# Fitting a minibinder to a cupin surface

How can a helical binder cover greasy side chains while accommodating the charged and polar groups beside them? That is the problem posed by this site on a cupin type-2 domain-containing protein from Flavihumibacter.

Target sequence: MLHLNDIPAKEFLPGLFGKMLHGESSTLGVWEIRKGAVIPEHSHVNEQITYITEGELQMTIGGKTTVFGPGNVQVIPPNVPHSGLALTDCRVIDSWTPVREAYR

Starting binder, 77 residues: VAEELGDLIEDLLAVARANPDLPHALEMLRKYKREYERAVAAGDEAELRRQLPTVEAMAIFSGPELARVAKRHMRRR

This is the structural model for those sequences.
């Protein structure tokens, strides 16, 4: 059993801090995102499920821009381009299937 | 900074062109290349310094093929 405090955070981009847990079939990521941080537009083969637990995150997914707040969840299908802008400090949980090899 | 970023973008484009499984990557890289070219034309060194880690992160986020290119460029620095 692991506690999040036992997983070292990595700064993936300025203001984007992530903790990654890799299973056999999927990856769970726990993000702390500073207000104003930009997640550049990208895509990947993994299906992603994004769950906002704190703050307001503006996301553009497949060309549609929406502001996600606490409790909002979204499936991002494989290969769909997406980007983000933290309007406040945010906490976000992502899952990826299959395992997010790029983050290993 | 301008030379480093230009070289990175061209290497990423070469990989994306050679890999039919990365069609969205090519479109995204063309957008980043246009932004790079505008910053060079404007002499905007601060923007170029911001773009370099952004393109590196995009490549890392986009999968192992592009991530390997970005990591190779980061080691050269």
């Amino acid at each position: 059993m692991l506690h999040l405090n036992d997983i070292p955070a990595k700064e993936f981009l300025p203001g984007l801090f992530g903790k990654m847990l890799h299973g056999e079939s999927s990856t769970l990521g726990v993000w702390e995102i500073r207000k104003g941080a930009v997640i550049p537009e990208h895509s990947h083969v993994n299906e992603q499920i994004t769950y906002i637990t704190e703050g307001e995150l503006q996301m553009t997914i497949g060309g549609k821009t929406t502001v996600f707040g606490p409790g909002n969840v979204q499936v991002i299908p494989p290969n769909v381009p997406h980007s983000g802008l933290a309007l406040t400090d945010c906490r976000v949980i992502d899952s990826w299937t299959p395992v997010r090899e790029a983050y290993r | 900074v301008a030379e480093e970023l230009g070289d990175l973008i061209e290497d990423l484009l070469a990989v994306a062109r050679a890999n039919p499984d990365l069609p969205h990557a090519l479109e995204m890289l063309r957008k980043y290349k246009r932004e790079y070219e505008r910053a060079v034309a404007a002499g905007d060194e601060a923007e170029l310094r911001r773009q370099l880690p952004t393109v590196e992160a995009m490549a890392i986020f986009s999968g192992p093929e592009l991530a390997r290119v970005a990591k190779r460029h980061m080691r050269r620095r």

All structures and binding outcomes here are computed, not measured. Each variant is made from the incumbent, the best design so far, and compared with it. The starting binder has no reliable predicted placement on the target.

## Helix 3 and its surroundings

Problem: M58R replaces a helix 3 methionine whose contacts are unknown. Before it goes on an order sheet, is it expected to hurt binding?

Solution: Yes, predicted binding suffers, and the starting design stays. The variant also lacks a reliable placement, so contacts cannot explain the loss.

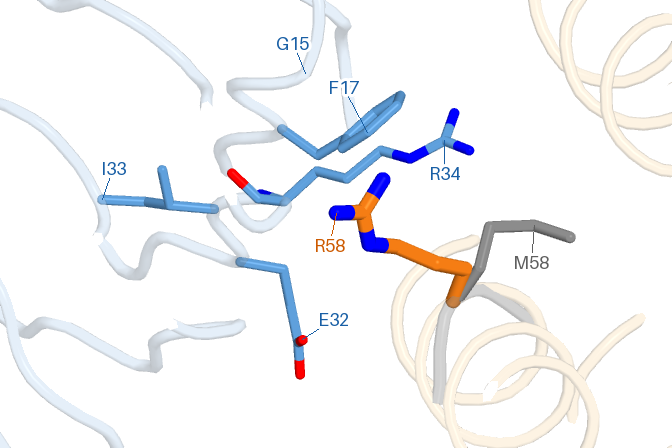
M58R is shown near target Gly15, Phe17 and Glu32, with the old binder laid onto the new pose, the old side chain gray, the new one orange and target residues blue. These views use one predicted model apiece and draw its polar contacts as dashes; the description keeps to bonds found in a majority of the models.

Problem: T54I and M58H put isoleucine and histidine into helix 3, still without known contacts. Does predicted binding get worse or better?

Solution: Most likely neither. The placement remains uncertain, and neither edit is kept.

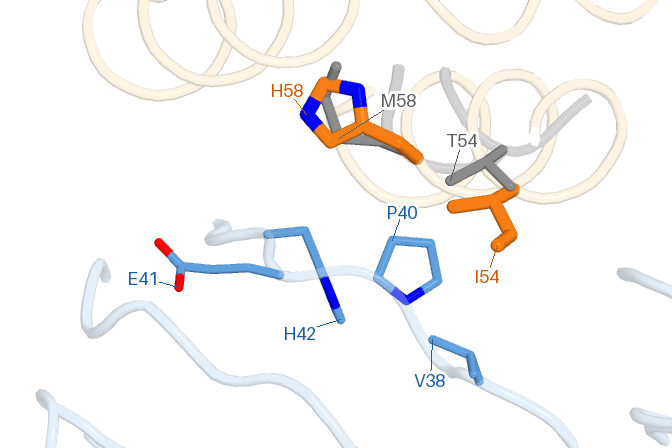
T54I and M58H appear with target Pro40, Glu41 and His42.

Problem: M58L tries leucine at the same unplaced methionine, while E65R reverses a charge in helix 4. Should this count as a gain-of-binding variant?

Solution: Yes, it gains predicted binding and becomes the incumbent. The binder now docks convincingly, with Leu58 against target His42 and Arg65 making no lasting contact. Leucine may suit the histidine ring, but either edit could be responsible.

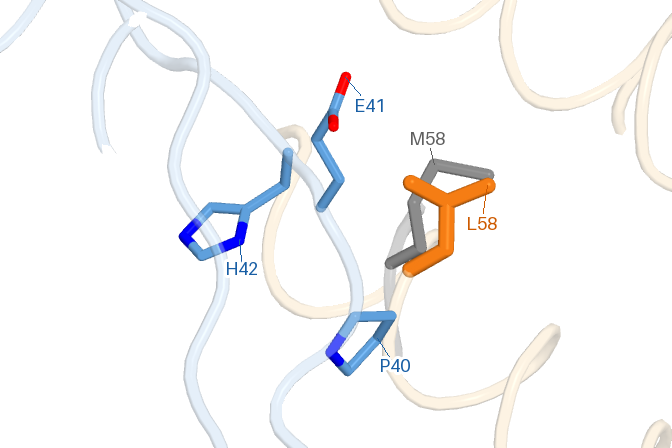
M58L appears with target Pro40, Glu41 and His42.

Problem: I60V and F61Y alter helix 3. Ile60 grazes target Phe12, Ala102 and Tyr103. Phe61 nestles among target Leu13, Leu16, Ile39, Pro40, His42 and Tyr103, with a backbone hydrogen bond to Arg100. Would the pair be a step backward?

Solution: Yes, predicted binding worsens greatly, and the docking becomes unreliable. Tyrosine's hydroxyl may be costly to bury in this largely nonpolar pocket, though the smaller valine could also matter.

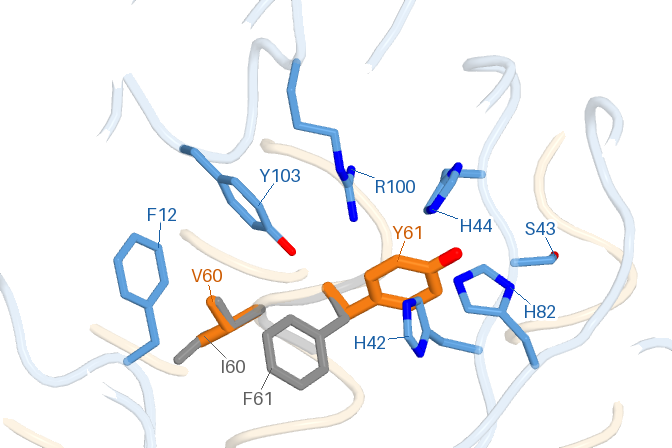
I60V and F61Y are laid onto the earlier pose near target Phe12, His42 and Tyr103.

Problem: A57W enlarges a helix 3 alanine resting against target Leu13, and F61I removes the aromatic ring from the pocket. Plainly, does this help or harm?

Solution: It harms predicted binding, leaving no dependable pose. Tryptophan may crowd the target, or isoleucine may fill the pocket poorly.

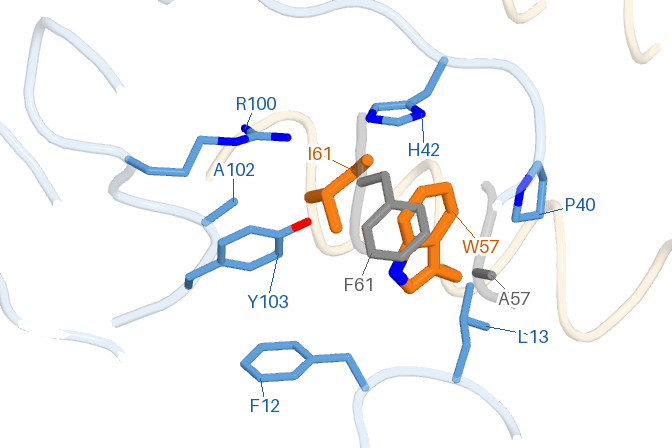
A57W and F61I appear with target Leu13, His42 and Tyr103.

## The binder's periphery and the target's helical patch

Problem: P20G changes a loop and A39S changes helix 2, both at residues without steady target contact. Do they weaken the interaction?

Solution: No, the modelled interaction tightens, and both edits are carried forward. Neither new residue engages the target, so contacts leave the gain unexplained.

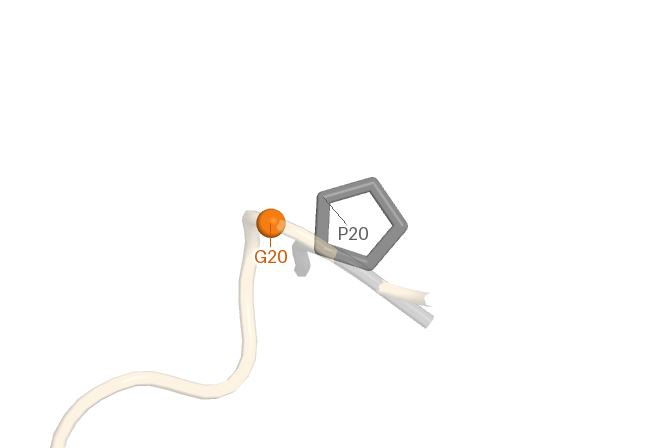
P20G is shown, with no target residue close enough to draw.

Problem: A67G removes the helix 4 methyl group that meets target Ala102. Before ordering it, should we expect binding to be hurt?

Solution: Yes, predicted binding suffers badly, and the placement becomes uncertain. Glycine probably gives up a snug contact and may also loosen the helix.

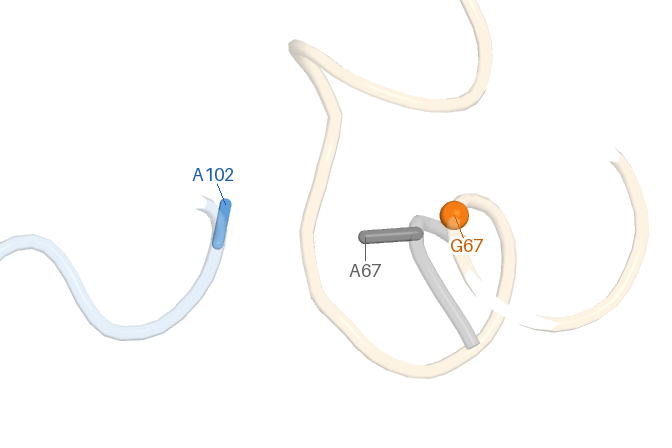
A67G appears with target Ala102.

Problem: I60E puts an acid in helix 3, where Ile60 now leans on target Tyr103. Does binding get worse or better?

Solution: Much worse, the prediction says, with no settled pose. A carboxylate is probably a poor substitute for hydrocarbon against an aromatic ring.

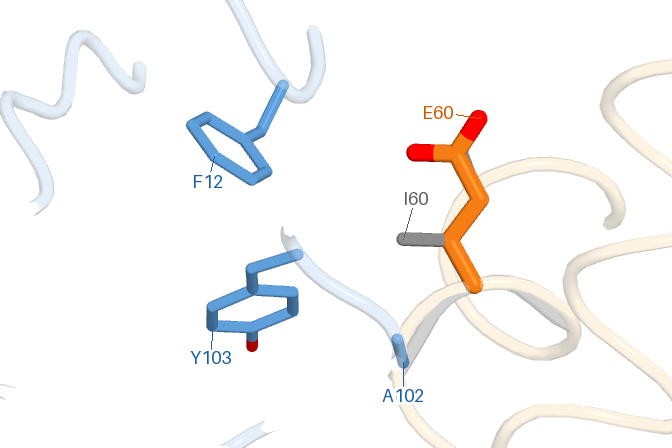
I60E is laid onto the earlier pose near target Phe12, Ala102 and Tyr103.

Problem: A67D places aspartate at the helix 4 contact with target Ala102. Is this a gain-of-binding variant?

Solution: No, it loses a great deal of predicted binding and no longer docks reliably. Taken with the glycine result, this suggests a need for a small, nonpolar, helix-favoring side chain.

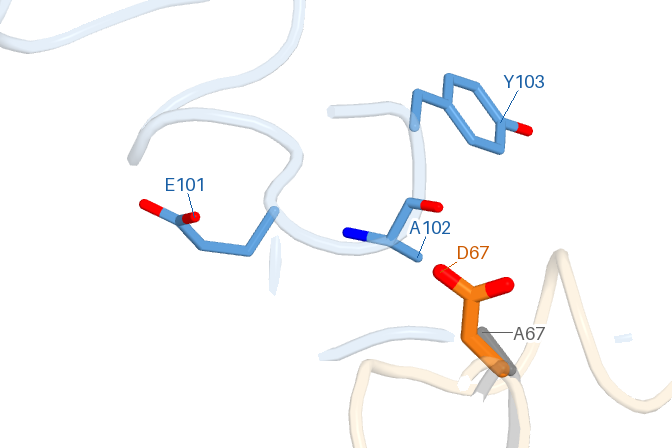
A67D is laid onto the earlier pose near target Glu101, Ala102 and Tyr103.

## Helix 2 and the edges of the site

Problem: R30E reverses the charge of a helix 2 residue with no lasting target contact. Would it be a step backward?

Solution: No, it is a predicted step forward and joins the incumbent. Glu30 makes no steady contact either, so any benefit is presumably indirect, perhaps through the binder's own charge balance.

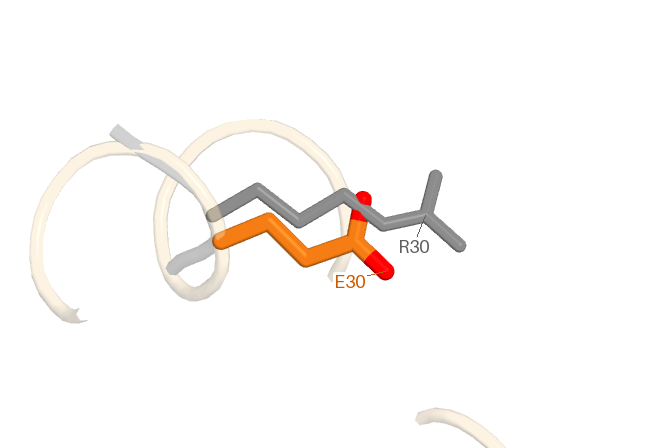
R30E is shown, with no target residue near enough to draw.

Problem: H24T replaces a helix 2 histidine that hydrogen-bonds to target Glu41 and Ser43 and lies against His42 and Pro81. Alongside it, F61H changes the ring in the pocket, which now includes target Phe12. Do they help or harm?

Solution: They harm predicted binding severely, and no trustworthy pose remains. Threonine may be too short for those hydrogen bonds, and histidine too polar for the pocket, but the effects cannot be separated.

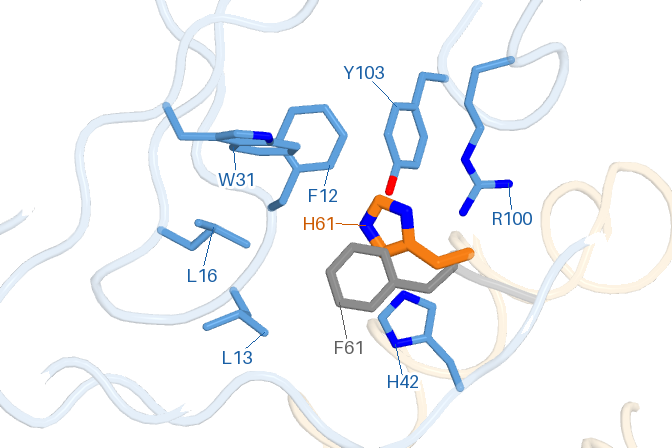
F61H is laid onto the earlier pose near target Phe12, Leu13, Leu16 and His42.

Problem: P53L replaces a helix 3 proline touching target Pro14. K71P replaces a helix 4 lysine that hydrogen-bonds to the target backbone at Ala102 and Arg104. Does the pair weaken the interaction?

Solution: Yes, the modelled interaction weakens sharply, and the docking is uncertain. Proline cannot reproduce lysine's side-chain bonds and may distort the helix, although P53L could contribute.

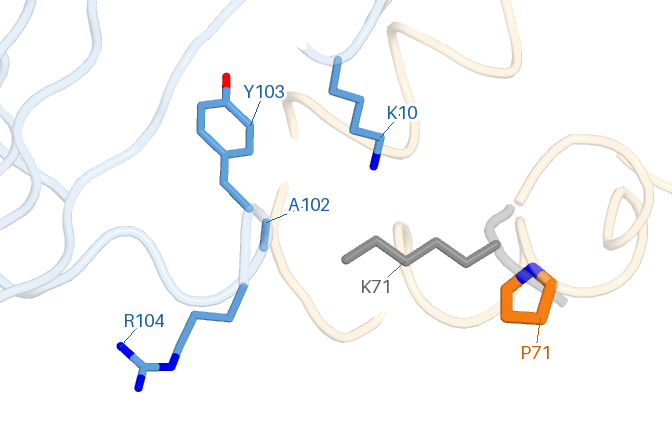
K71P is laid onto the earlier pose near target Ala102, Tyr103 and Arg104.

Problem: R38E reverses another helix 2 charge that has no steady target partner. Before it is ordered, is it expected to hurt binding?

Solution: Yes, predicted binding suffers, so Arg38 stays. Glu38 has no steady partner either, and contacts do not explain why this edit differs from R30E.

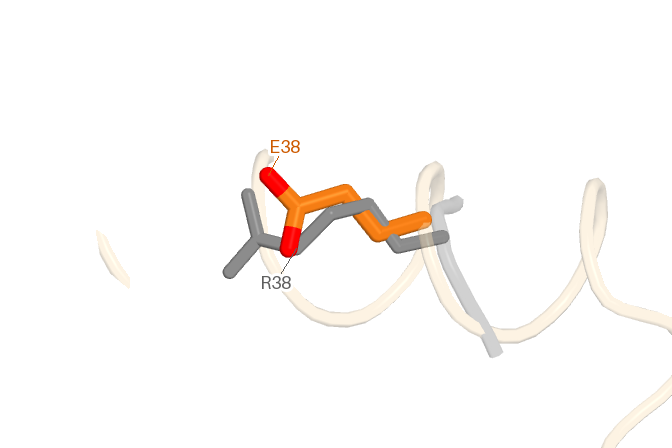
R38E is shown, with no target residue within drawing range.

## Around the pocket

Problem: G63P changes the loop between helices 3 and 4, where glycine brushes target Arg100 and Ala102. Does predicted binding get worse or better?

Solution: Far worse, most likely, with no reliable placement. The turn may require a backbone shape that proline cannot adopt.

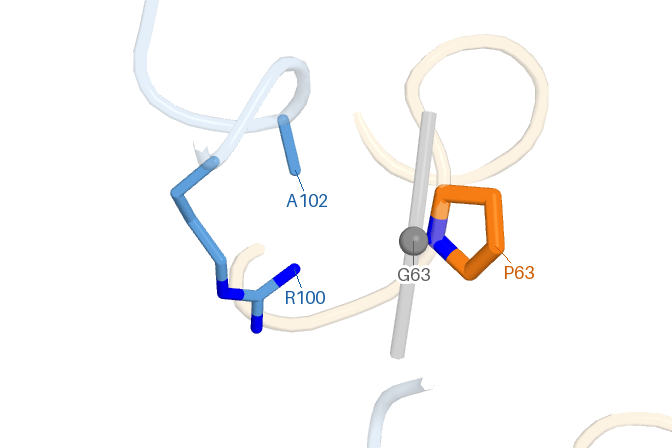
G63P appears with target Arg100 and Ala102.

Problem: Y32H shrinks a helix 2 ring that only just reaches target Pro40. Should it be considered a gain-of-binding variant?

Solution: Yes, predicted binding gains greatly, making this the incumbent. His32 holds no steady target contact, so no new interaction explains the gain. The smaller ring may let the helices settle better.

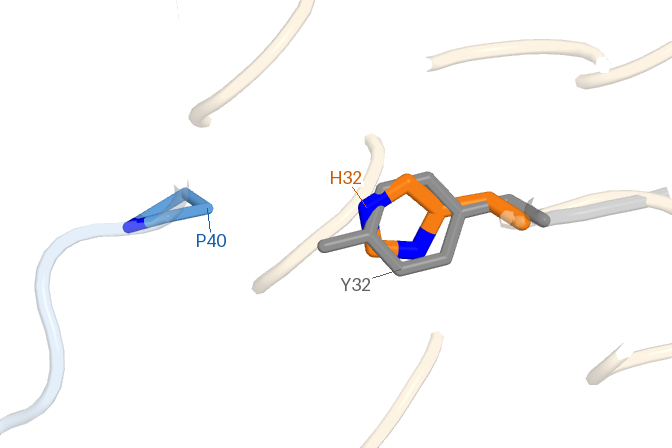
Y32H appears with target Pro40.

Problem: F61Y adds a hydroxyl to the ring in the pocket, while S62E replaces a helix 3 serine lightly touching target His42 and Ser43. Would this be a step backward?

Solution: Yes, predicted binding worsens greatly, and the pose becomes doubtful. Both variants containing Tyr61 fare badly, which casts suspicion on the hydroxyl, though neither tests it alone.

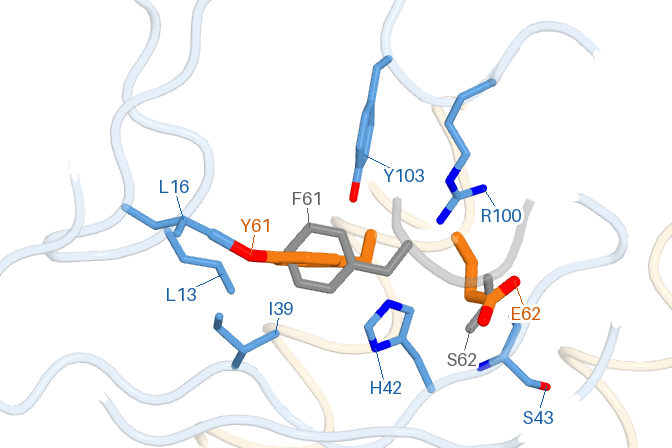
F61Y and S62E appear with target Leu13, His42, Ser43 and Tyr103.

## The whole interface

The best design carries P20G, R30E, Y32H, A39S, M58L and E65R. It has a confidently modelled interface and is predicted to bind far better than the start.

Final sequence: VAEELGDLIEDLLAVARANGDLPHALEMLEKHKREYERSVAAGDEAELRRQLPTVEALAIFSGPRLARVAKRHMRRR

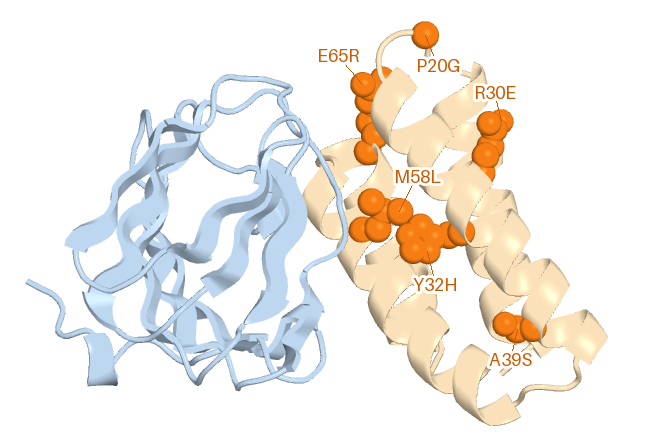
The final complex shows the target in pale blue and the binder in pale orange, with side chains that differ from the start as orange spheres.

The predictions favor a nonpolar center on helix 3. Binder Phe61 sits among target Phe12, Leu13, Leu16, Pro40, His42 and Tyr103, and every variant replacing it loses ground, though always with a second edit. Around it, the binder's aliphatic Leu58 and Ile60 meet target His42 and Tyr103, and its small Ala57 meets Leu13.

Hydrogen bonds flank this center, from binder His24 to target Glu41 and Ser43, and from binder Lys71 to the target backbone at Ala102 and Arg104. Both positions appear to want polar side chains with that reach, although neither is tested alone.

The clearest predicted preferences are to keep alanine at binder position 67, avoid acids at 60 and 67, and keep proline out of the turn at 63. Positions outside the contact surface can also improve predicted binding, but each needs its own test, since the same charge reversal helps at 30 and hurts at 38.